# A helical minibinder for a YheU family protein

A tyrosine on one of the target's strands offers a binder both an aromatic face to pack against and a hydroxyl group for hydrogen bonding. Nearby lie aliphatic strand residues, a helix and a proline-rich loop. The target is a YheU family protein from a Gammaproteobacteria bacterium, possibly a single domain of it, and the binder has 87 residues. All structures and binding outcomes here come from computational prediction, not from experiment.

Target sequence: MSEKNTDTPPNNLIIPYTSLSDLALTGIIDEYISRDSSFQDGTLQVKRERVLQGLKNNDLLINYSVREQSTNIRTRLEMSEHL

Starting design: NPIIEYYLELAKELAKSSRNKFKTIKSKRDLLREINIFNAVFNYIFEEFLEKSKGYDKKEVREVKDKIEKLFEPVMKELKDILKKIQ

Predicted complex (target, then binder):
């Protein structure tokens, strides 16, 4: 099948991290760090850099949900399992 | 054209949901963050629309382009008004 003519608009958009201001990007990163209990010791700045490296490598993605009006960081693996 | 209408409907949903969310924001810092996120998401939708509409009738594309752009202005005006009220 070459086309999907009946699809509804996607609920979730993958937003390039480079399109966000420093204020917005840092806030999203900090929320992810605060919710993920697996982070090691280290300064907040070190943790931010690890997350940013994941975004640069496409291991982490910024998801925007239009219906929920929310941003979150998700792993690429999490996103691909919805295929 | 269903592909072109898809992006128009997505822009409408973004505009509606963002306006509702902005009314609940109590801090200037949070509002500035949400304004930036809205701009980034809207620009993403608009750029995808332009890319996916290549090769379609230019008049039809221009008409939808104008409708999408008109959704942006009222949202930004409302945001600026809310920003003025937050100390």
């Amino acid at each position: 099948m070459s086309e999907k003519n009946t699809d509804t608009p996607p609920n979730n958009l993958i937003i390039p991290y480079t399109s966000l201001s420093d204020l917005a990007l840092t806030g999203i990163i900090d929320e992810y760090i605060s919710r993920d209990s697996s982070f090691q010791d280290g300064t907040l700045q070190v943790k931010r850099e690890r997350v940013l490296q994941g975004l640069k490598n496409n291991d982490l993605l910024i998801n925007y949900s239009v219906r929920e009006q929310s941003t979150n960081i998700r792993t690429r693996l999490e996103m691909s399992e919805h295929l | 054209n269903p592909i072109i209408e898809y992006y128009l409907e997505l822009a409408k949903e973004l505009a509606k949901s963002s306006r509702n969310k902005f009314k609940t924001i109590k801090s200037k810092r949070d509002l500035l963050r949400e304004i930036n996120i809205f701009n980034a998401v809207f620009n993403y939708i608009f750029e995808e629309f332009l890319e996916k509409s290549k090769g379609y009738d230019k008049k039809e594309v221009r008409e939808v382009k104008d409708k999408i752009e008109k959704l942006f202005e009222p949202v930004m005006k409302e945001l600026k008004d809310i920003l003025k009220k937050i100390q």

At the start, the binder's first helix reaches target P10, Q69 and the tyrosine, Y64. Its second helix runs along the target's helix and strands. Each candidate is made from the best design so far and compared with it. Mutations always refer to the binder.

1. K21R+L32F changes a first-helix lysine that packs against target Q69 and hydrogen-bonds to its backbone, along with a second-helix leucine that grazes target L23. Predicted affinity decreases. Both new side chains make only marginal contact, while binder S17 loses its backbone hydrogen bond to Q69 and binder I37 leaves target Y64. Weaker anchoring at Q69 may be responsible.

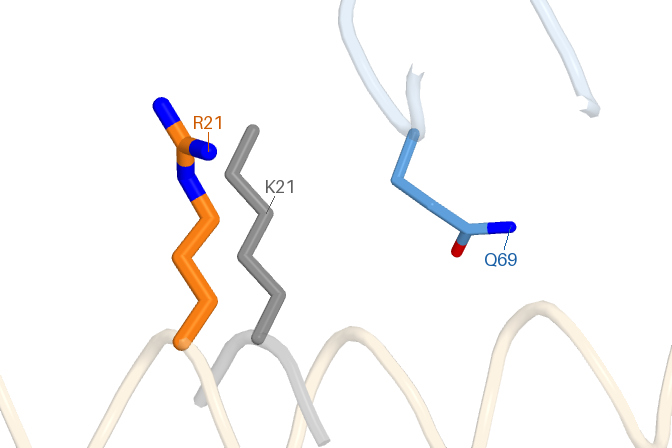
K21R beside target Q69, with the old side chain gray, the new one orange and target residues blue. Only one of the repeated predictions is pictured each time, with dashes for its possible hydrogen bonds; the text follows the consensus of the predictions, so the two can differ.

2. Y6S+R29Y replaces a first-helix tyrosine resting on target P10 and a second-helix arginine lying against target L23. Predicted affinity is essentially unchanged, and the starting design stays. The serine meets target T8 and P9, and the new tyrosine keeps the L23 contact. Binder Y7 and L10 gain packing on P9, and L10 also on target V66, perhaps offsetting the lost ring.

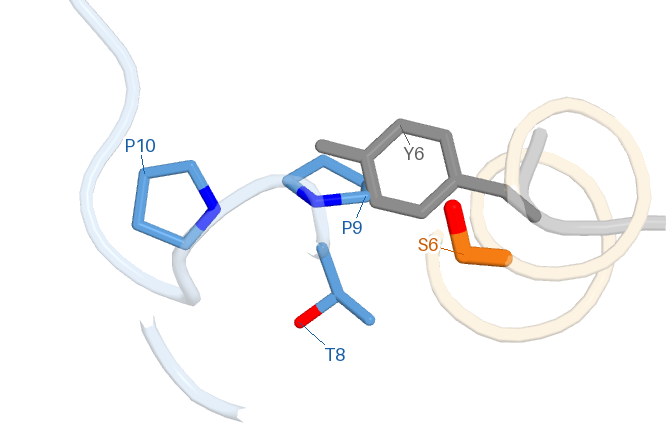
Y6S with target T8, P9 and P10.

3. Y6W+N36S+Y44F alters the tyrosine on target P10 and two second-helix residues: an asparagine that hydrogen-bonds to target S21 and packs on S21 and A24, and a tyrosine on target L13 and I15. This candidate is predicted to bind far better and becomes the best design so far. The tryptophan spans target T6 through P9 and hydrogen-bonds to the backbone of D7. The serine retains the hydrogen bonds to S21, and the phenylalanine retains both aliphatic partners. Binder L10 gains target P9 and V66, although binder S17 loses its backbone bond to target Q69. Broad loop coverage by the indole and a less polar ring on the strand are plausible benefits, but their contributions cannot be separated.

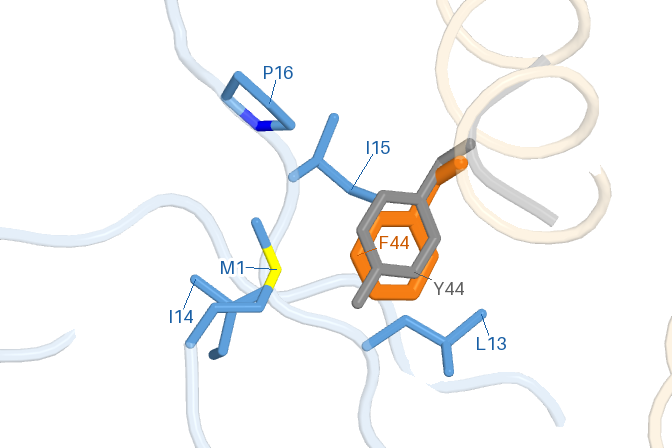
Y44F with target M1, L13, I14, I15 and P16.

4. In L14A+R29N+L32K, the first-helix leucine being replaced packs on target Y64, while the arginine packs on target L23 and the second leucine skims it. The result is a much poorer predicted binder. Alanine has no lasting contact and asparagine hardly reaches L23, though the lysine now packs there. Shortening two packing side chains probably costs more than the lysine returns.

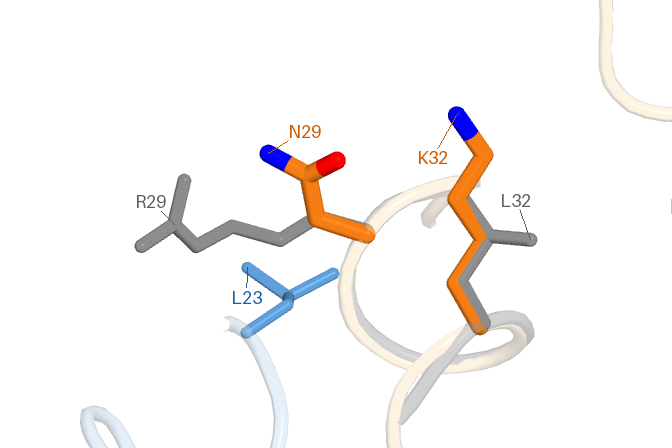
R29N and L32K around target L23.

5. E13S+L32R exchanges a first-helix glutamate that lies against target V66 and the leucine at the fringe of target L23. The pair underperforms in silico. Serine loses touch with the target, and arginine remains as peripheral as leucine. The glutamate's methylene groups may supply useful packing despite its charged tip.

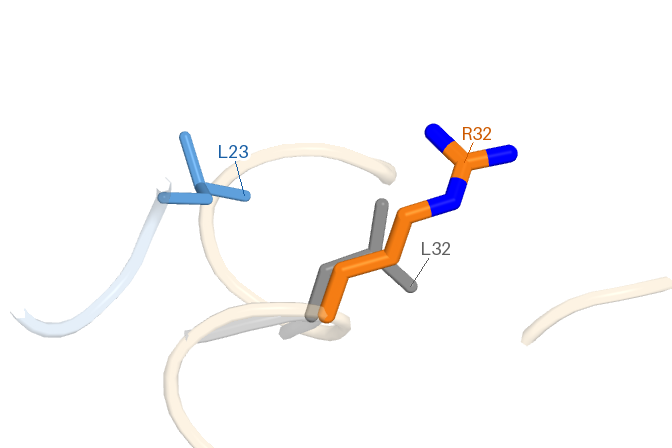
L32R near target L23.

6. L14Q+L32M+I37V involves the leucine on target Y64, the leucine near target L23, and a second-helix isoleucine touching target I28, Y64 and T71. Predicted affinity falls. Glutamine stays on Y64 and adds hydrogen bonds to it and to target Q69, methionine packs on L23, and valine loses I28. The new bonds may not repay the cost of desolvating an amide and giving up hydrophobic contact.

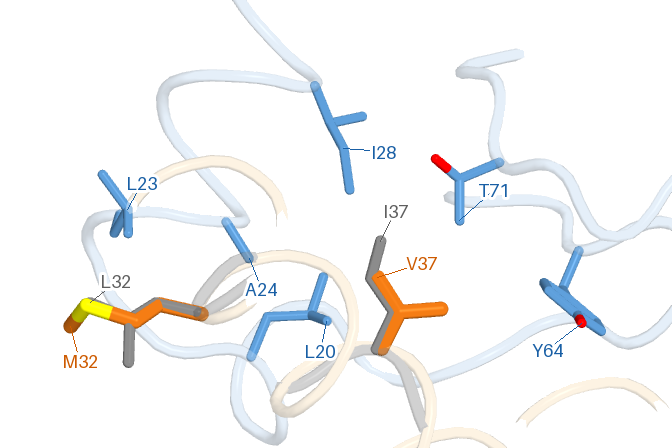
I37V and L32M with target L20, L23, A24, I28, Y64 and T71.

7. L32V+F44L changes the leucine bordering target L23 and the phenylalanine covering target L13 and I15. The candidate is predicted to bind worse. Valine packs on L23, but the new leucine trades L13 for target P16. Binder L10 also loses target P9, and binder A40 loses target S19 and L20. These scattered losses suggest that the aromatic ring helps seat the binder as a whole.

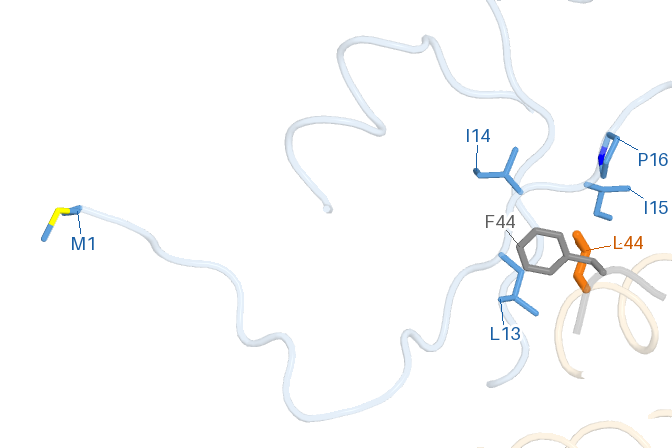
F44L with target M1, L13, I14, I15 and P16.

8. L32S+V41F pairs a change at the edge of target L23 with replacement of a second-helix valine packed on target I15 and Y64. Predicted affinity drops sharply. No reliable binding arrangement emerges, so new contacts cannot be assigned. One reasonable inference is that phenylalanine is too large for the valine's space.

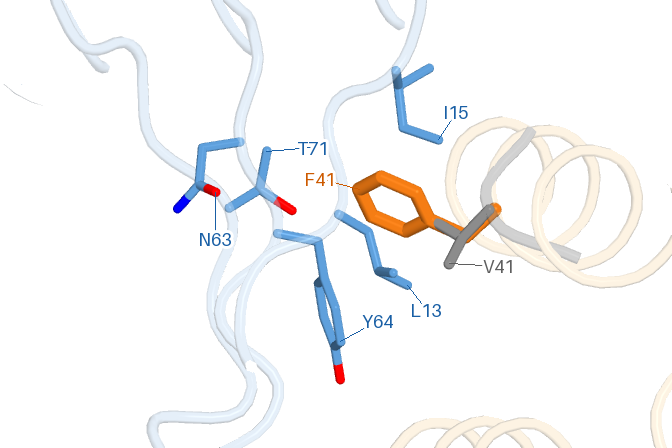
V41F with target L13, I15, N63, Y64 and T71.

9. W6L+I37L replaces the tryptophan spread over target T6 through P9 and the isoleucine against target I28, Y64 and T71. This is a poorer predicted binder. The leucine at position 6 touches only P9 and cannot donate the indole's hydrogen bond. The one at 37 keeps T71 but exchanges I28 and Y64 for target L20. Both area and shape may matter, even among hydrophobic residues.

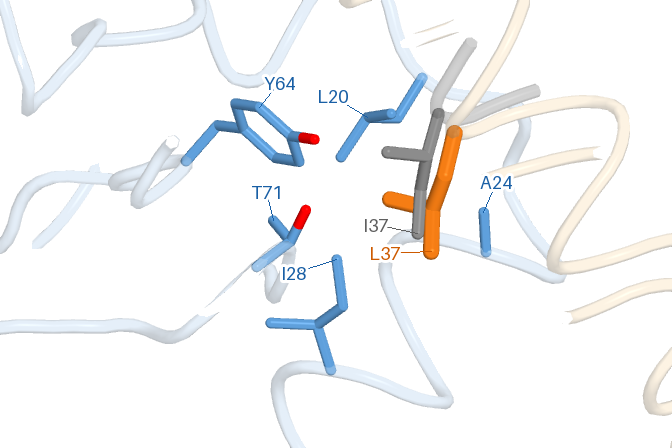
I37L with target L20, A24, I28, Y64 and T71.

10. W6K+A40V mutates the same loop-binding tryptophan and a second-helix alanine that sits against target S19 and L20. In silico, the candidate underperforms by a wide margin. Lysine reaches only target T8 and P9, without the bond to D7. Valine keeps the alanine's partners, but binder F44 loses target I15. The extra bulk may wedge the helix away while the hold on the loop weakens.

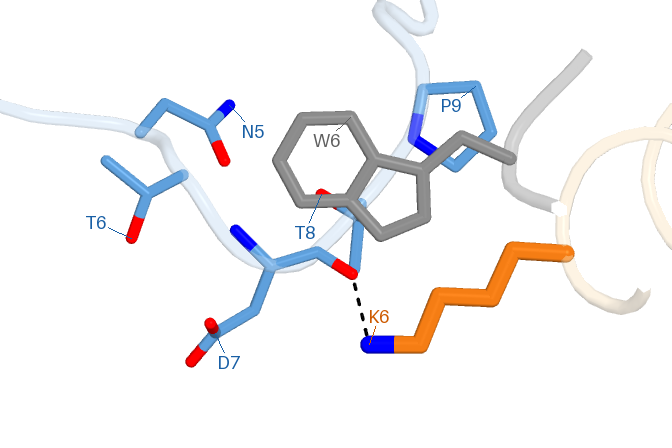
W6K beside target N5 through P9.

11. R29A+R33K changes two second-helix arginines. The first packs on target L23, and the second packs on target A24 and G27 and forms a salt bridge with target E31. Predicted affinity decreases. Alanine scarcely meets L23, and lysine keeps only A24, losing the salt bridge despite its positive charge. Reduced coverage of the target helix is a likely cause, though neither mutation is isolated.

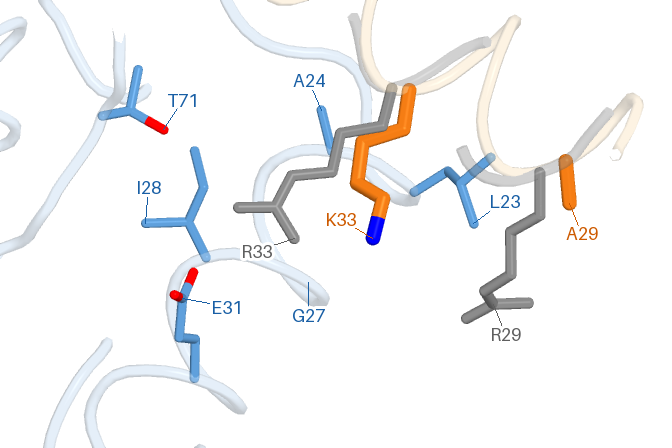
R33K and R29A with target L23, A24, G27, I28, E31 and T71.

12. W6V+L14V+A40L alters the residues that contact the target's T6–P9 loop, Y64, and S19 and L20, respectively. The candidate is predicted to bind much worse. Its placement on the target is too uncertain for contacts to be read. Shrinking two packing residues while enlarging a closely seated alanine may spoil the fit in several places.

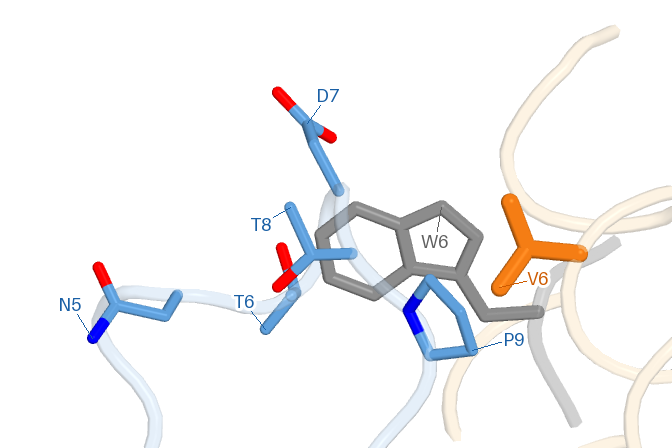
W6V beside target N5 through P9.

13. L10M+K52Y replaces a first-helix leucine on target P9, P10 and V66, and a second-helix lysine with no persistent target contact. Predicted affinity increases, and both mutations are carried forward. Methionine keeps P10 and V66 and trades P9 for target L13, while binder I37 loses target Y64. The tyrosine makes no steady contact. Methionine's flexible reach into the hydrophobic patch could explain the gain, but an indirect effect of the tyrosine remains possible.

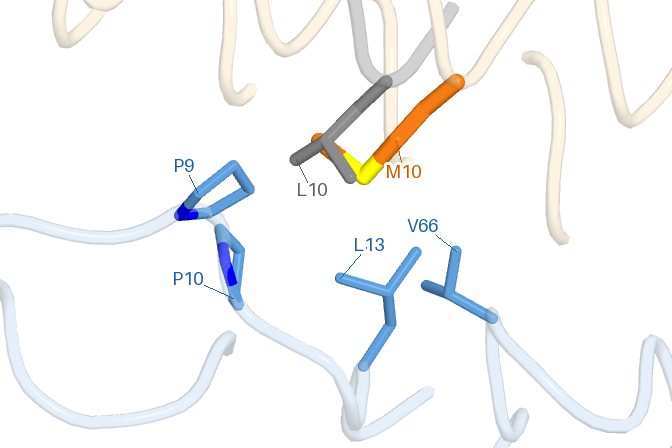
L10M with target P9, P10, L13 and V66.

14. Y7F+R33A+V64I changes a first-helix tyrosine that brushes target P10, the arginine on target A24, G27 and E31, and a third-helix binder valine with no regular target contact. It underperforms the new best design in silico. Neither phenylalanine nor isoleucine engages the target, and alanine packs on target L23 and A24 without a salt bridge. These contacts do not establish which change is costly.

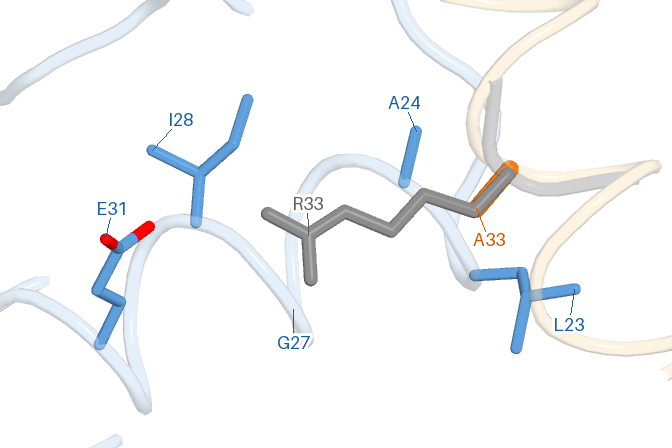
R33A with target L23, A24, G27, I28 and E31.

15. I3L+Y7F combines a first-helix isoleucine that has no steady target partner with the tyrosine at the margin of target P10. The candidate is a poorer predicted binder. Neither replacement holds a contact, and binder I37 regains target Y64, so the interface offers little explanation. Y7F is shared with the previous candidate, hinting that the tyrosine's hydroxyl matters.

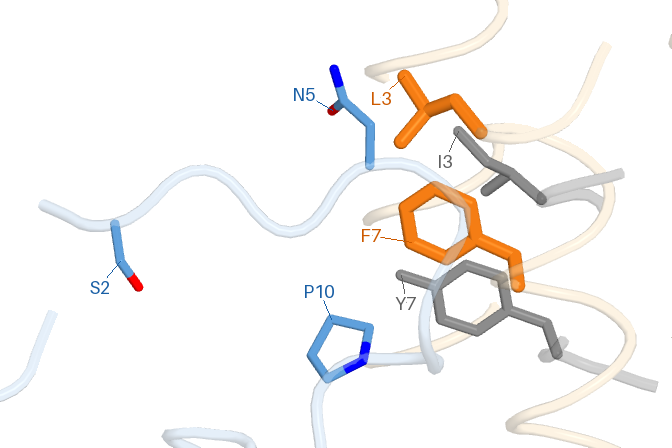
I3L and Y7F near target S2, N5 and P10.

16. R33I+E48K replaces the arginine that covers target A24 and G27 and pairs with E31, plus a second-helix glutamate hydrogen-bonded to target S2. Predicted affinity stays about level, and neither mutation is kept. Isoleucine packs on target L23 and A24, while lysine has no stable partner. Both polar links appear dispensable, perhaps because they are exposed to water or offset by the new packing.

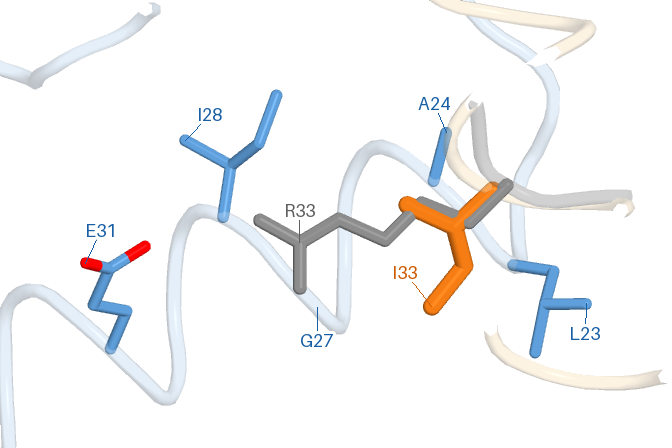
R33I with target L23, A24, G27, I28 and E31.

17. P2K+R33A changes a binder loop proline with no sustained target contact and, again, the arginine on target A24, G27 and E31. The candidate is predicted to bind about as well and is not adopted. Lysine makes no steady contact, and alanine rests on target L23 and A24. This suggests that the salt bridge contributes little, and points toward the accompanying mutations as the liabilities in candidates 11 and 14.

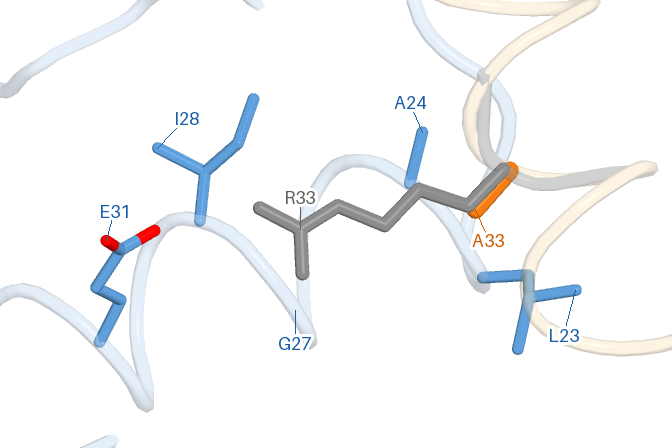
R33A with target L23, A24, G27, I28 and E31.

The best design overall is candidate 13, which carries Y6W+L10M+N36S+Y44F+K52Y. It is predicted to bind far better than the starting design, with a confidently modelled interface.

Final design: NPIIEWYLEMAKELAKSSRNKFKTIKSKRDLLREISIFNAVFNFIFEEFLEYSKGYDKKEVREVKDKIEKLFEPVMKELKDILKKIQ

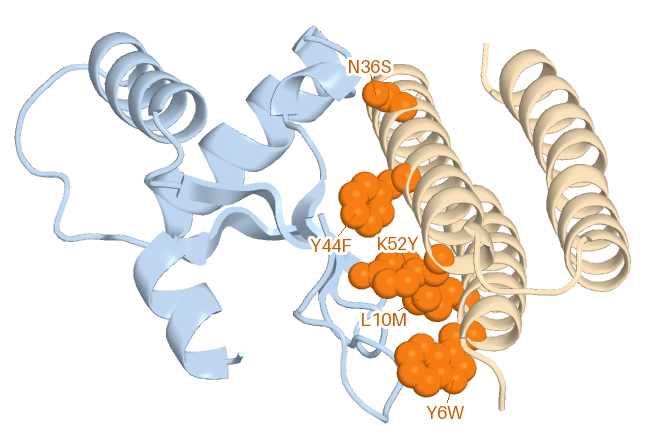
The final complex, with the target pale blue, the binder pale orange and side chains that differ from the start as orange spheres.

For this target, the predictions favor a largely hydrophobic interface with closely matched side-chain sizes, although every mutation was tested in combination. On the binder's first helix, they favor tryptophan at position 6 across target T6 through P10, methionine at 10 against target P10, L13 and V66, and leucine at 14 on target Y64. On the second, they favor isoleucine at 37, alanine at 40 against target S19 and L20, and valine at 41 on target I15 and Y64. Phenylalanine at 44 covers target M1, S2 and L13 through I15, with binder I45 also on L13.

Around this core, binder S17 and K21 hydrogen-bond to target Q69, and binder S36 to target S21. Position 29 appears to need a side chain large enough to pack on target L23, whereas 33 tolerates alanine or isoleucine. The predictions discourage added bulk at 40 or 41, smaller replacements for binder W6, E13, L14 or F44, and loss of the binder's Y7 hydroxyl. No candidate that replaces binder L32 improves predicted affinity, and extra hydrogen bonds are no assurance of a gain when they come at the expense of packing.